# Substitutions in an antibody Fv modeled against an ABM domain protein

The target was an ABM domain-containing protein from Oscillospiraceae.

Target sequence: MLLLSVKYTARPGGGEKFVREITDSGILDAVRAEDGCISYDYYFSAESPDTVLLIEKWASPEQQEAHIQSAHMAELMNIKEKYILNTAVEKVVL

Starting Fv, numbered sequentially along each chain: VH: EVKLEESGGGLVQAGGSMKLSCVASGFEFSKFYMNWVRQSPEKGLEWVAEIRTKHKNYATHYAESVKGRFSISRDDSRSTVYLQMNNLRAEDTGIYYCTRIVFFLYFSIQYWGQGTSVTVSS VL: DIVLTQSPASLAVSPGQRATISCRPSESIKKDDQYLLNWFQQKPGQPPKLLIYAASFLRSGVPARFTGSGSGTDFSLNIHPMEEDDIAMYFCQQTLRRPFTFGGGTKLEIK

The predicted pose of the binder on its target:
């Protein structure tokens, strides 16, 4: 099982817009329907809604690699460009 | 199963022209940037060109060594990327690979075709 | 352009021993907290195959005997234990900015 912690730093006022656009476009539902997606959840920092944490759990590394190559993730990158200044990723094998 | 199949290589005289094709399958081609990379014994691996998606207005980028002579294009309806090569030189000799490079969260996943051989004779 | 200097140009290693290949970019290839360096294996008559991305992340299906490490401008690929199937050319690549550049390659052989 693979866990990813993705921390986004958004432009001022961009954190909630980022998550809303991903949700409203159907990308979030598409990700959660992927084979091997155990969970895929967004959180906002208590100190700032422009600090967004994404926690992902995948059944296998192969399924996570298929995920990042999906068309809906290519579309997510277009949305990310609008709102996100910095991204930090940690990867843990469980 | 991502598949990239290059064609159109062969022997060409210096100063001549050649057009390479790469047919893609196994993914939604129109959503991904496409690239050409070449390999020669003397210069090794060299990135040559990139073409972006419709969302990016099909923007193109070229290595300085081919700028003004090579033109990358794509046909999304045919899942095909092209490389038009003009005013060919001996140093353009090599194997030309079609590649799909996916950048996501600083992860880089790359698929490469089998390559097509280009020989530029003097 | 970011120049990648690979060393050695050629390396012979006995089976079961450790092979170490170095890659040194001419400048930092860091973006955020990640180093944008890839490692490729190429066997004769085949295209390059991605082994390692982001300096240390193993591509799925690649054996655990391959490890990538390093930071700043000093990176390495380790193969331990060395197997006959590992005879190949090895290349590093940076993807921080265009043109995406490659190292000159290292030929790995059986000693």
């Amino acid at each position: 099982m693979l866990l990813l912690s993705v921390k986004y730093t958004a432009r001022p006022g961009g954190g909630e817009k980022f998550v809303r656009e991903i949700t409203d476009s159907g990308i979030l539902d598409a990700v959660r329907a992927e084979d091997g997606c155990i969970s895929y959840d967004y959180y906002f920092s208590a100190e700032s809604p422009d600090t967004v944490l994404l926690i992902e759990k995948w059944a296998s590394p192969e399924q996570q690699e298929a995920h990042i190559q999906s068309a809906h993730m290519a579309e997510l990158m277009n949305i990310k460009e609008k709102y996100i200044l910095n991204t930090a990723v940690e990867k843990v094998v469980l | 199963e991502v598949k990239l199949e290059e064609s159109g290589g062969g022997l060409v005289q210096a100063g001549g022209s050649m057009k390479l094709s790469c047919v893609a399958s196994g993914f939604e081609f129109s959503k991904f940037y496409m690239n050409w990379v070449r390999q020669s014994p003397e210069k090794g691996l060299e990135w040559v060109a990139e073409i972006r998606t419709k969302h990016k207005n099909y923007a193109t980028h070229y290595a300085e060594s081919v700028k003004g002579r090579f033109s990358i294009s794509r046909d999304d309806s045919r899942s095909t990327v092209y490389l038009q090569m003009n005013n060919l030189r001996a140093e353009d000799t090599g194997i030309y690979y079609c590649t799909r490079i996916v950048f996501f969260l600083y992860f880089s996943i790359q698929y490469w075709g089998q390559g097509t051989s280009v020989t530029v004779s003097s | 352009d970011i120049v990648l200097t690979q060393s050695p140009a050629s390396l012979a290693v006995s089976p079961g021993q450790r092979a170490t290949i170095s890659c040194r970019p001419s400048e930092s290839i860091k973006k955020d907290d990640q180093y944008l360096l890839n490692w490729f294996q190429q066997k004769p008559g085949q295209p390059p195959k991605l082994l390692i991305y982001a300096a240390s992340f193993l591509r799925s299906g690649v054996p655990a005997r391959f490890t990538g490490s390093g930071s700043g401008t000093d990176f390495s690929l380790n193969i331990h234990p060395m197997e006959e199937d590992d005879i190949a050319m090895y290349f590093c690549q940076q993807t921080l900015r265009r043109p995406f550049t490659f190292g000159g390659g290292t030929k790995l052989e059986i000693k």

All structures and binding effects here were computed, and none was tested by experiment.

## Step 1. Heavy Y106F

The starting Fv was the first template. Its heavy Y106, in CDR-H3, lay against target strand residue T87. The Y106F variant was predicted to keep its affinity, so the template stayed. Phenylalanine touched target V89 instead, suggesting an even exchange of contacts.

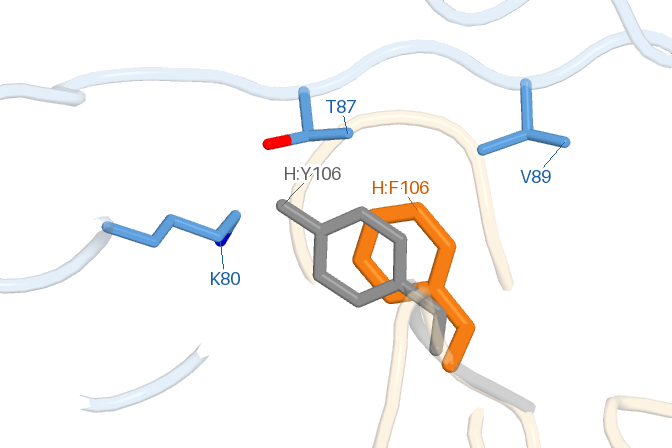
Heavy Y106F near target K80, T87 and V89, with the old side chain gray, the new one orange and the target blue. These views use one predicted model apiece and draw its polar contacts as dashes; the text counts only contacts that most of the models share.

## Step 2. Light R59H

Light R59, in CDR-L2, formed a salt bridge with target helix residue E65. The R59H variant was modeled as neither a stronger nor a weaker binder and was set aside. Histidine still touched E65 without the salt bridge, while a new hydrogen bond from light Y53 to target K91 may have compensated.

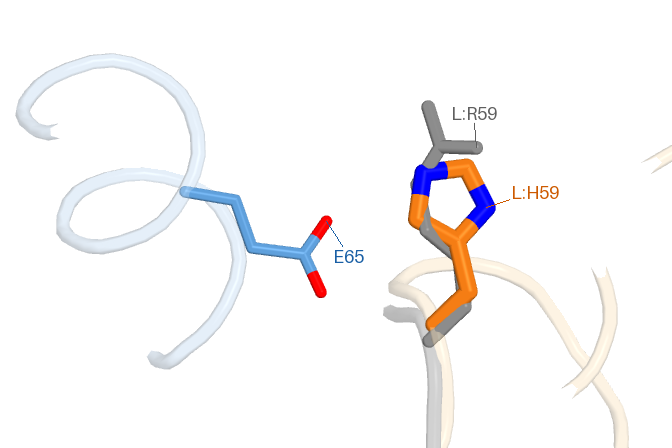
Light R59H beside target E65.

## Step 3. Heavy K56H

Heavy K56, in CDR-H2, made a salt bridge with target helix residue E81. In predicted binding, K56H was an improvement, and it entered the template. Histidine hydrogen-bonded to E81, perhaps giving up less flexibility than a long lysine does on binding.

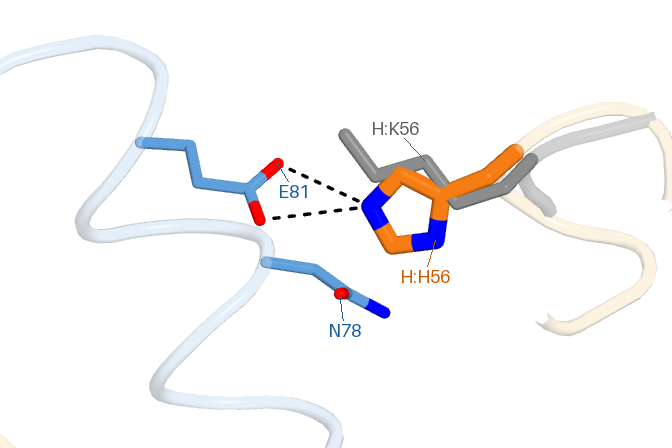
Heavy K56H near target N78 and E81.

## Step 4. Heavy Y106F

In the updated template, heavy Y106 both touched target T87 and hydrogen-bonded to its backbone. The Y106F variant was expected to retain its affinity and was not adopted. The ring again met target V89, and the hydroxyl's bond appeared dispensable.

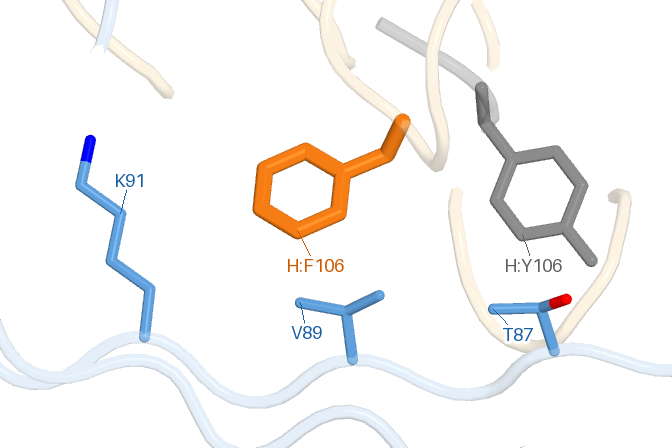
Heavy Y106F near target T87, V89 and K91.

## Step 5. Light F57W

Light F57, in CDR-L2, rested on target K91. The F57W variant was computed to be the stronger binder and became the template. Tryptophan kept K91 and reached target strand residues L4 and V89, probably burying more nonpolar surface. Light D33 also picked up a contact with target A88.

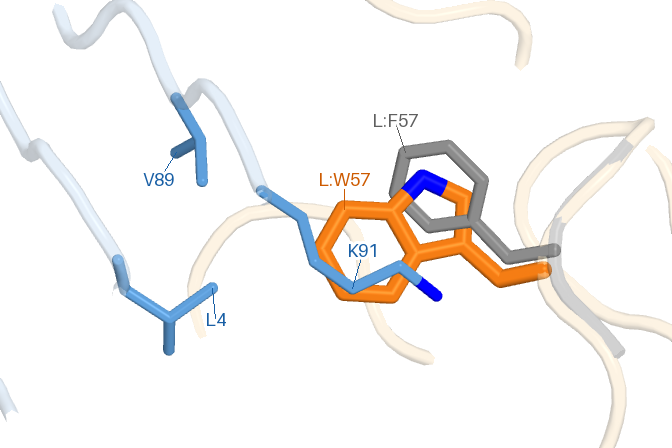
Light F57W with target L4, V89 and K91.

## Step 6. Heavy S108K

Heavy S108, in CDR-H3, had no persistent contact with the target. For modeled binding, S108K was a gain and was carried forward.

Lysine made no lasting contact either, but other heavy residues changed partners. R52 formed a salt bridge with target E81, V102 met target I68, and Y111 hydrogen-bonded to target Q69. Meanwhile, F104 lost target M73 and M77, and I109 lost target I68. The effect was presumably indirect, perhaps through loop shape.

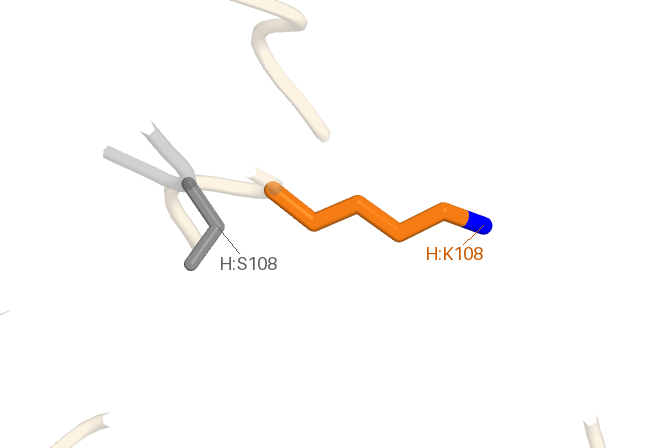
Heavy S108K, with no target residue close enough to be drawn.

## Step 7. Light D33E

Light D33, in CDR-L1, had no stable target contact in this template. The D33E variant was predicted to hold its affinity and was not kept. Glutamate only grazed target T87 and A88, probably too lightly to matter. The salt bridge from heavy R52 to target E81 disappeared.

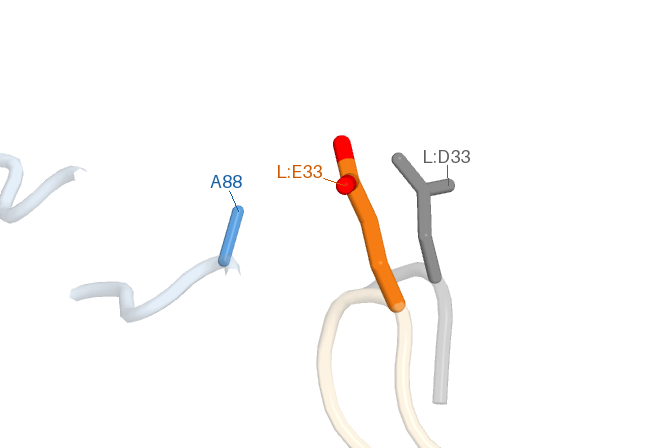
Light D33E near target A88.

## Step 8. Light S60V

Light S60, in CDR-L2, sat against target P61, E62 and E65, hydrogen-bonding to E65 through both backbone and side chain. The S60V variant was modeled as an equally strong binder, leaving the template unchanged. Valine kept those neighbors without the hydrogen bonds, so nonpolar contact may have sufficed. Heavy F103 gained target M77, and the heavy R52 bridge again vanished.

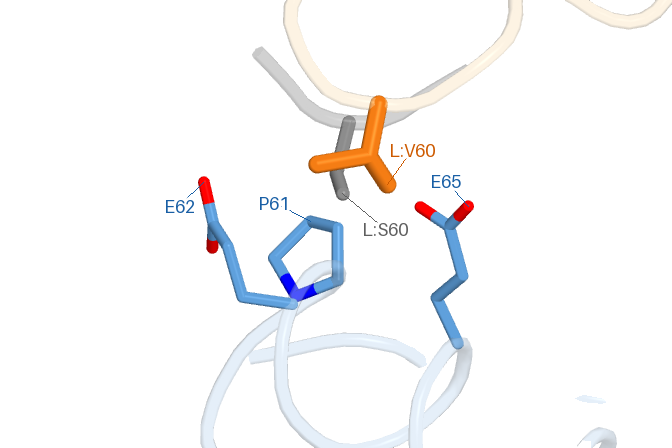
Light S60V with target P61, E62 and E65.

## Step 9. Heavy R100E

Heavy R100, in CDR-H3, hydrogen-bonded to target helix residue Q69. In predicted binding, R100E was a large setback and was rejected. Glutamate, shorter and unable to donate that bond, found no steady partner, a likely cause. Light Q34 also lost its packing against target V89, as did light S60 against target E65.

The heavy R52 bridge was absent here and through step 16. Since it also vanished in neutral variants, it explained little.

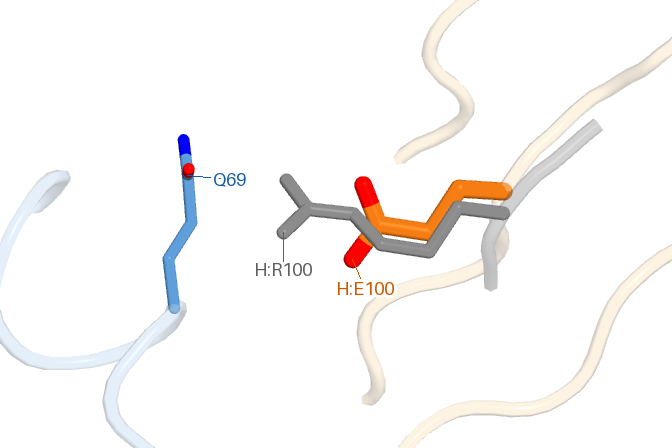
Heavy R100E near target Q69.

## Step 10. Light W57T

Light W57 covered target L4, V89 and K91. The W57T variant was predicted to lose much affinity and was discarded. Threonine only brushed K91, apparently too small to cover the patch. Elsewhere, light D32 lost its hydrogen bond to target N86, heavy F32 met target A71, and heavy E28 approached the like charge of target E75.

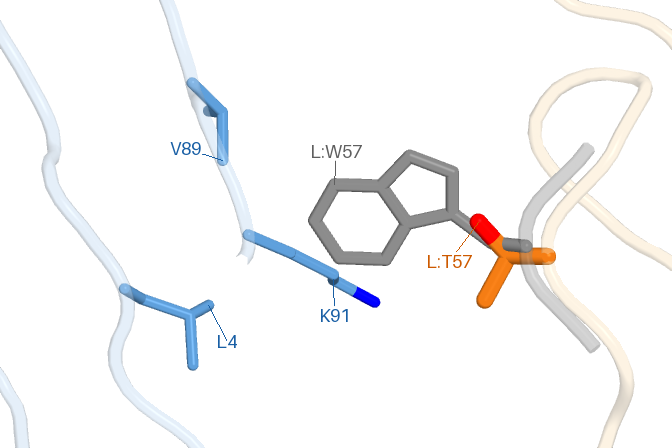
Light W57T with target L4, V89 and K91.

## Step 11. Light W57Y

Tyrosine next replaced light W57 over the same patch. This variant was computed to be a far weaker binder, so tryptophan stayed. Like the original phenylalanine, tyrosine touched only target K91, suggesting that reaching L4 and V89 took the larger double ring. Heavy E28 again neared target E75, while heavy F32 and F103 gained target A71 and M77, respectively.

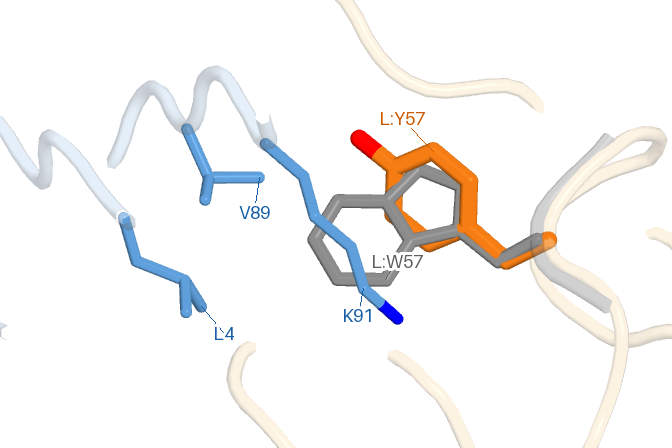
Light W57Y with target L4, V89 and K91.

## Step 12. Heavy Y106H

Heavy Y106 still touched target T87 and bonded to its backbone. For modeled binding, Y106H was neither a gain nor a loss and was not retained. Histidine kept the contact without the bond. Taken with phenylalanine, this suggested that several rings could serve here.

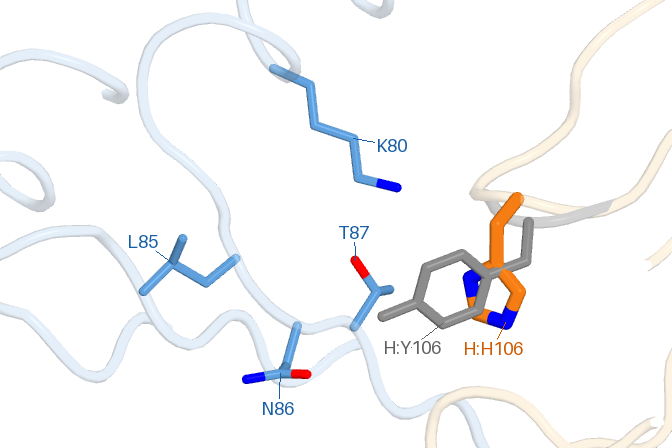
Heavy Y106H near target K80, L85, N86 and T87.

## Step 13. Heavy F104I

Heavy F104, in CDR-H3, touched target L4 on a strand and I68 on a helix. The F104I variant was expected to lose affinity sharply and was dropped. Isoleucine kept I68 and met target M73 and M77 but lost L4. Heavy V102 also lost target I68, and light Q34 lost target V89. Spanning strand and helix seemed to require a broad ring.

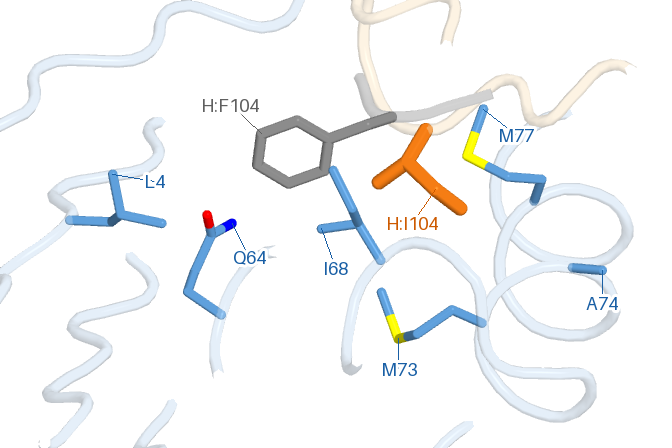
Heavy F104I among target L4, Q64, I68, M73, A74 and M77.

## Step 14. Heavy L105V

Heavy L105, in CDR-H3, lay on target strand residues V6, T87 and V89. The L105V variant was predicted to bind about as well as the template, which stayed. Valine kept T87 and V89 but lost V6, and light D32 lost its bond to target N86. Neither contact appeared essential.

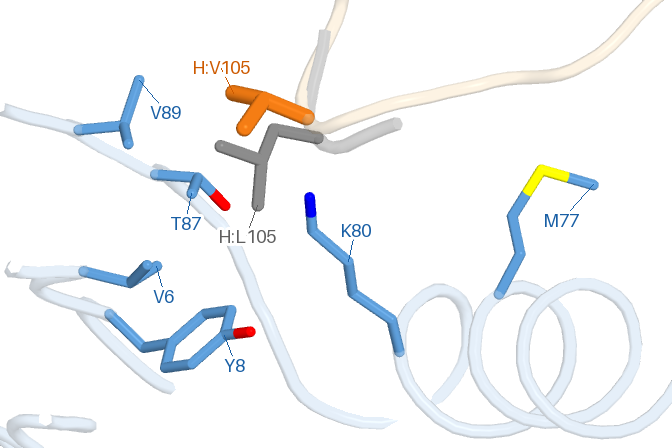
Heavy L105V among target V6, Y8, M77, K80, T87 and V89.

## Step 15. Heavy R100N

Asparagine replaced heavy R100, the hydrogen-bond partner of target Q69. In computed binding, R100N was a major step backward and was rejected. Asparagine made no lasting target contact, and light D32 lost its bond to target N86. Because a neutral donor fell short as glutamate had, arginine's reach, and possibly its positive charge, seemed important.

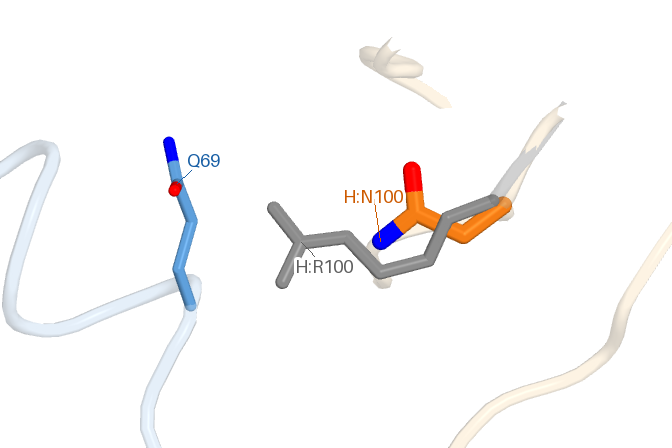
Heavy R100N near target Q69.

## Step 16. Heavy V102S

Heavy V102, in CDR-H3, rested against target I68 and Q69. The V102S variant was predicted to lose affinity and was not kept. Serine touched only Q69, and heavy Y111 lost its bond to that residue. Heavy F32 shifted from target A74 to A71, while heavy F103 and I109 gained target M77 and I68, respectively. These gains apparently could not replace valine's nonpolar bulk and the lost bond.

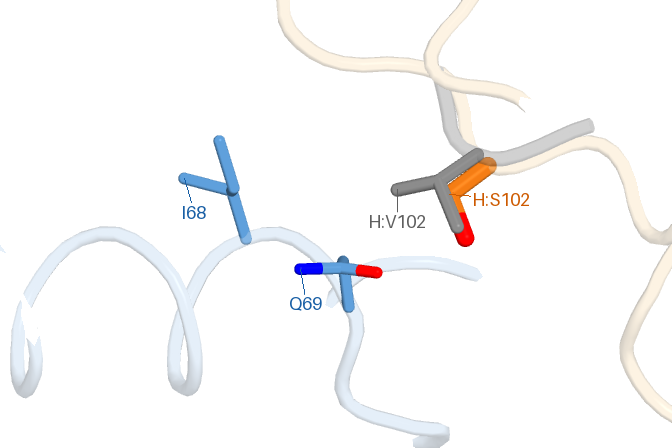
Heavy V102S with target I68 and Q69.

## Step 17. Heavy F104W

Heavy F104 spanned target L4 and I68. The F104W variant was modeled as the stronger binder and became the template. Tryptophan kept both contacts and added target M77, probably filling the space between strand and helices more fully. Light R59 gained packing against target E65, while heavy V102 lost target I68.

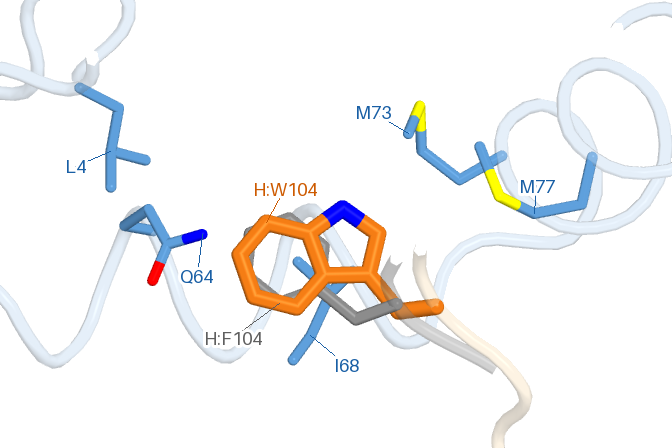
Heavy F104W among target L4, Q64, I68, M73 and M77.

## What the predictions favored

The best design carried heavy K56H, F104W and S108K with light F57W. It was predicted to bind far better than the starting Fv, through a confidently modeled interface.

Final Fv: VH: EVKLEESGGGLVQAGGSMKLSCVASGFEFSKFYMNWVRQSPEKGLEWVAEIRTKHHNYATHYAESVKGRFSISRDDSRSTVYLQMNNLRAEDTGIYYCTRIVFWLYFKIQYWGQGTSVTVSS VL: DIVLTQSPASLAVSPGQRATISCRPSESIKKDDQYLLNWFQQKPGQPPKLLIYAASWLRSGVPARFTGSGSGTDFSLNIHPMEEDDIAMYFCQQTLRRPFTFGGGTKLEIK

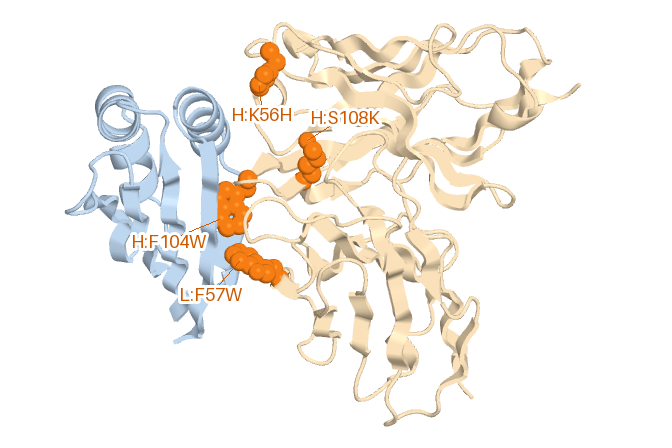
The final complex, with the target pale blue, the binder pale orange and side chains that differ from the start as orange spheres.

The predictions favored tryptophan over two largely nonpolar patches: heavy 104 against target L4, I68 and M77, and light 57 against target L4, V89 and K91. At target Q69, they favored the long hydrogen-bond donor heavy R100, with nonpolar heavy V102 alongside. Histidine at heavy 56 suited target E81, and lysine at heavy 108 seemed to help indirectly. Heavy 105 and 106 and light 33, 59 and 60 tolerated the substitutions tried, with no predicted gain.

The changes to avoid, by these models, were smaller side chains at either tryptophan position, short polar or acidic replacements for heavy R100, and serine at heavy 102.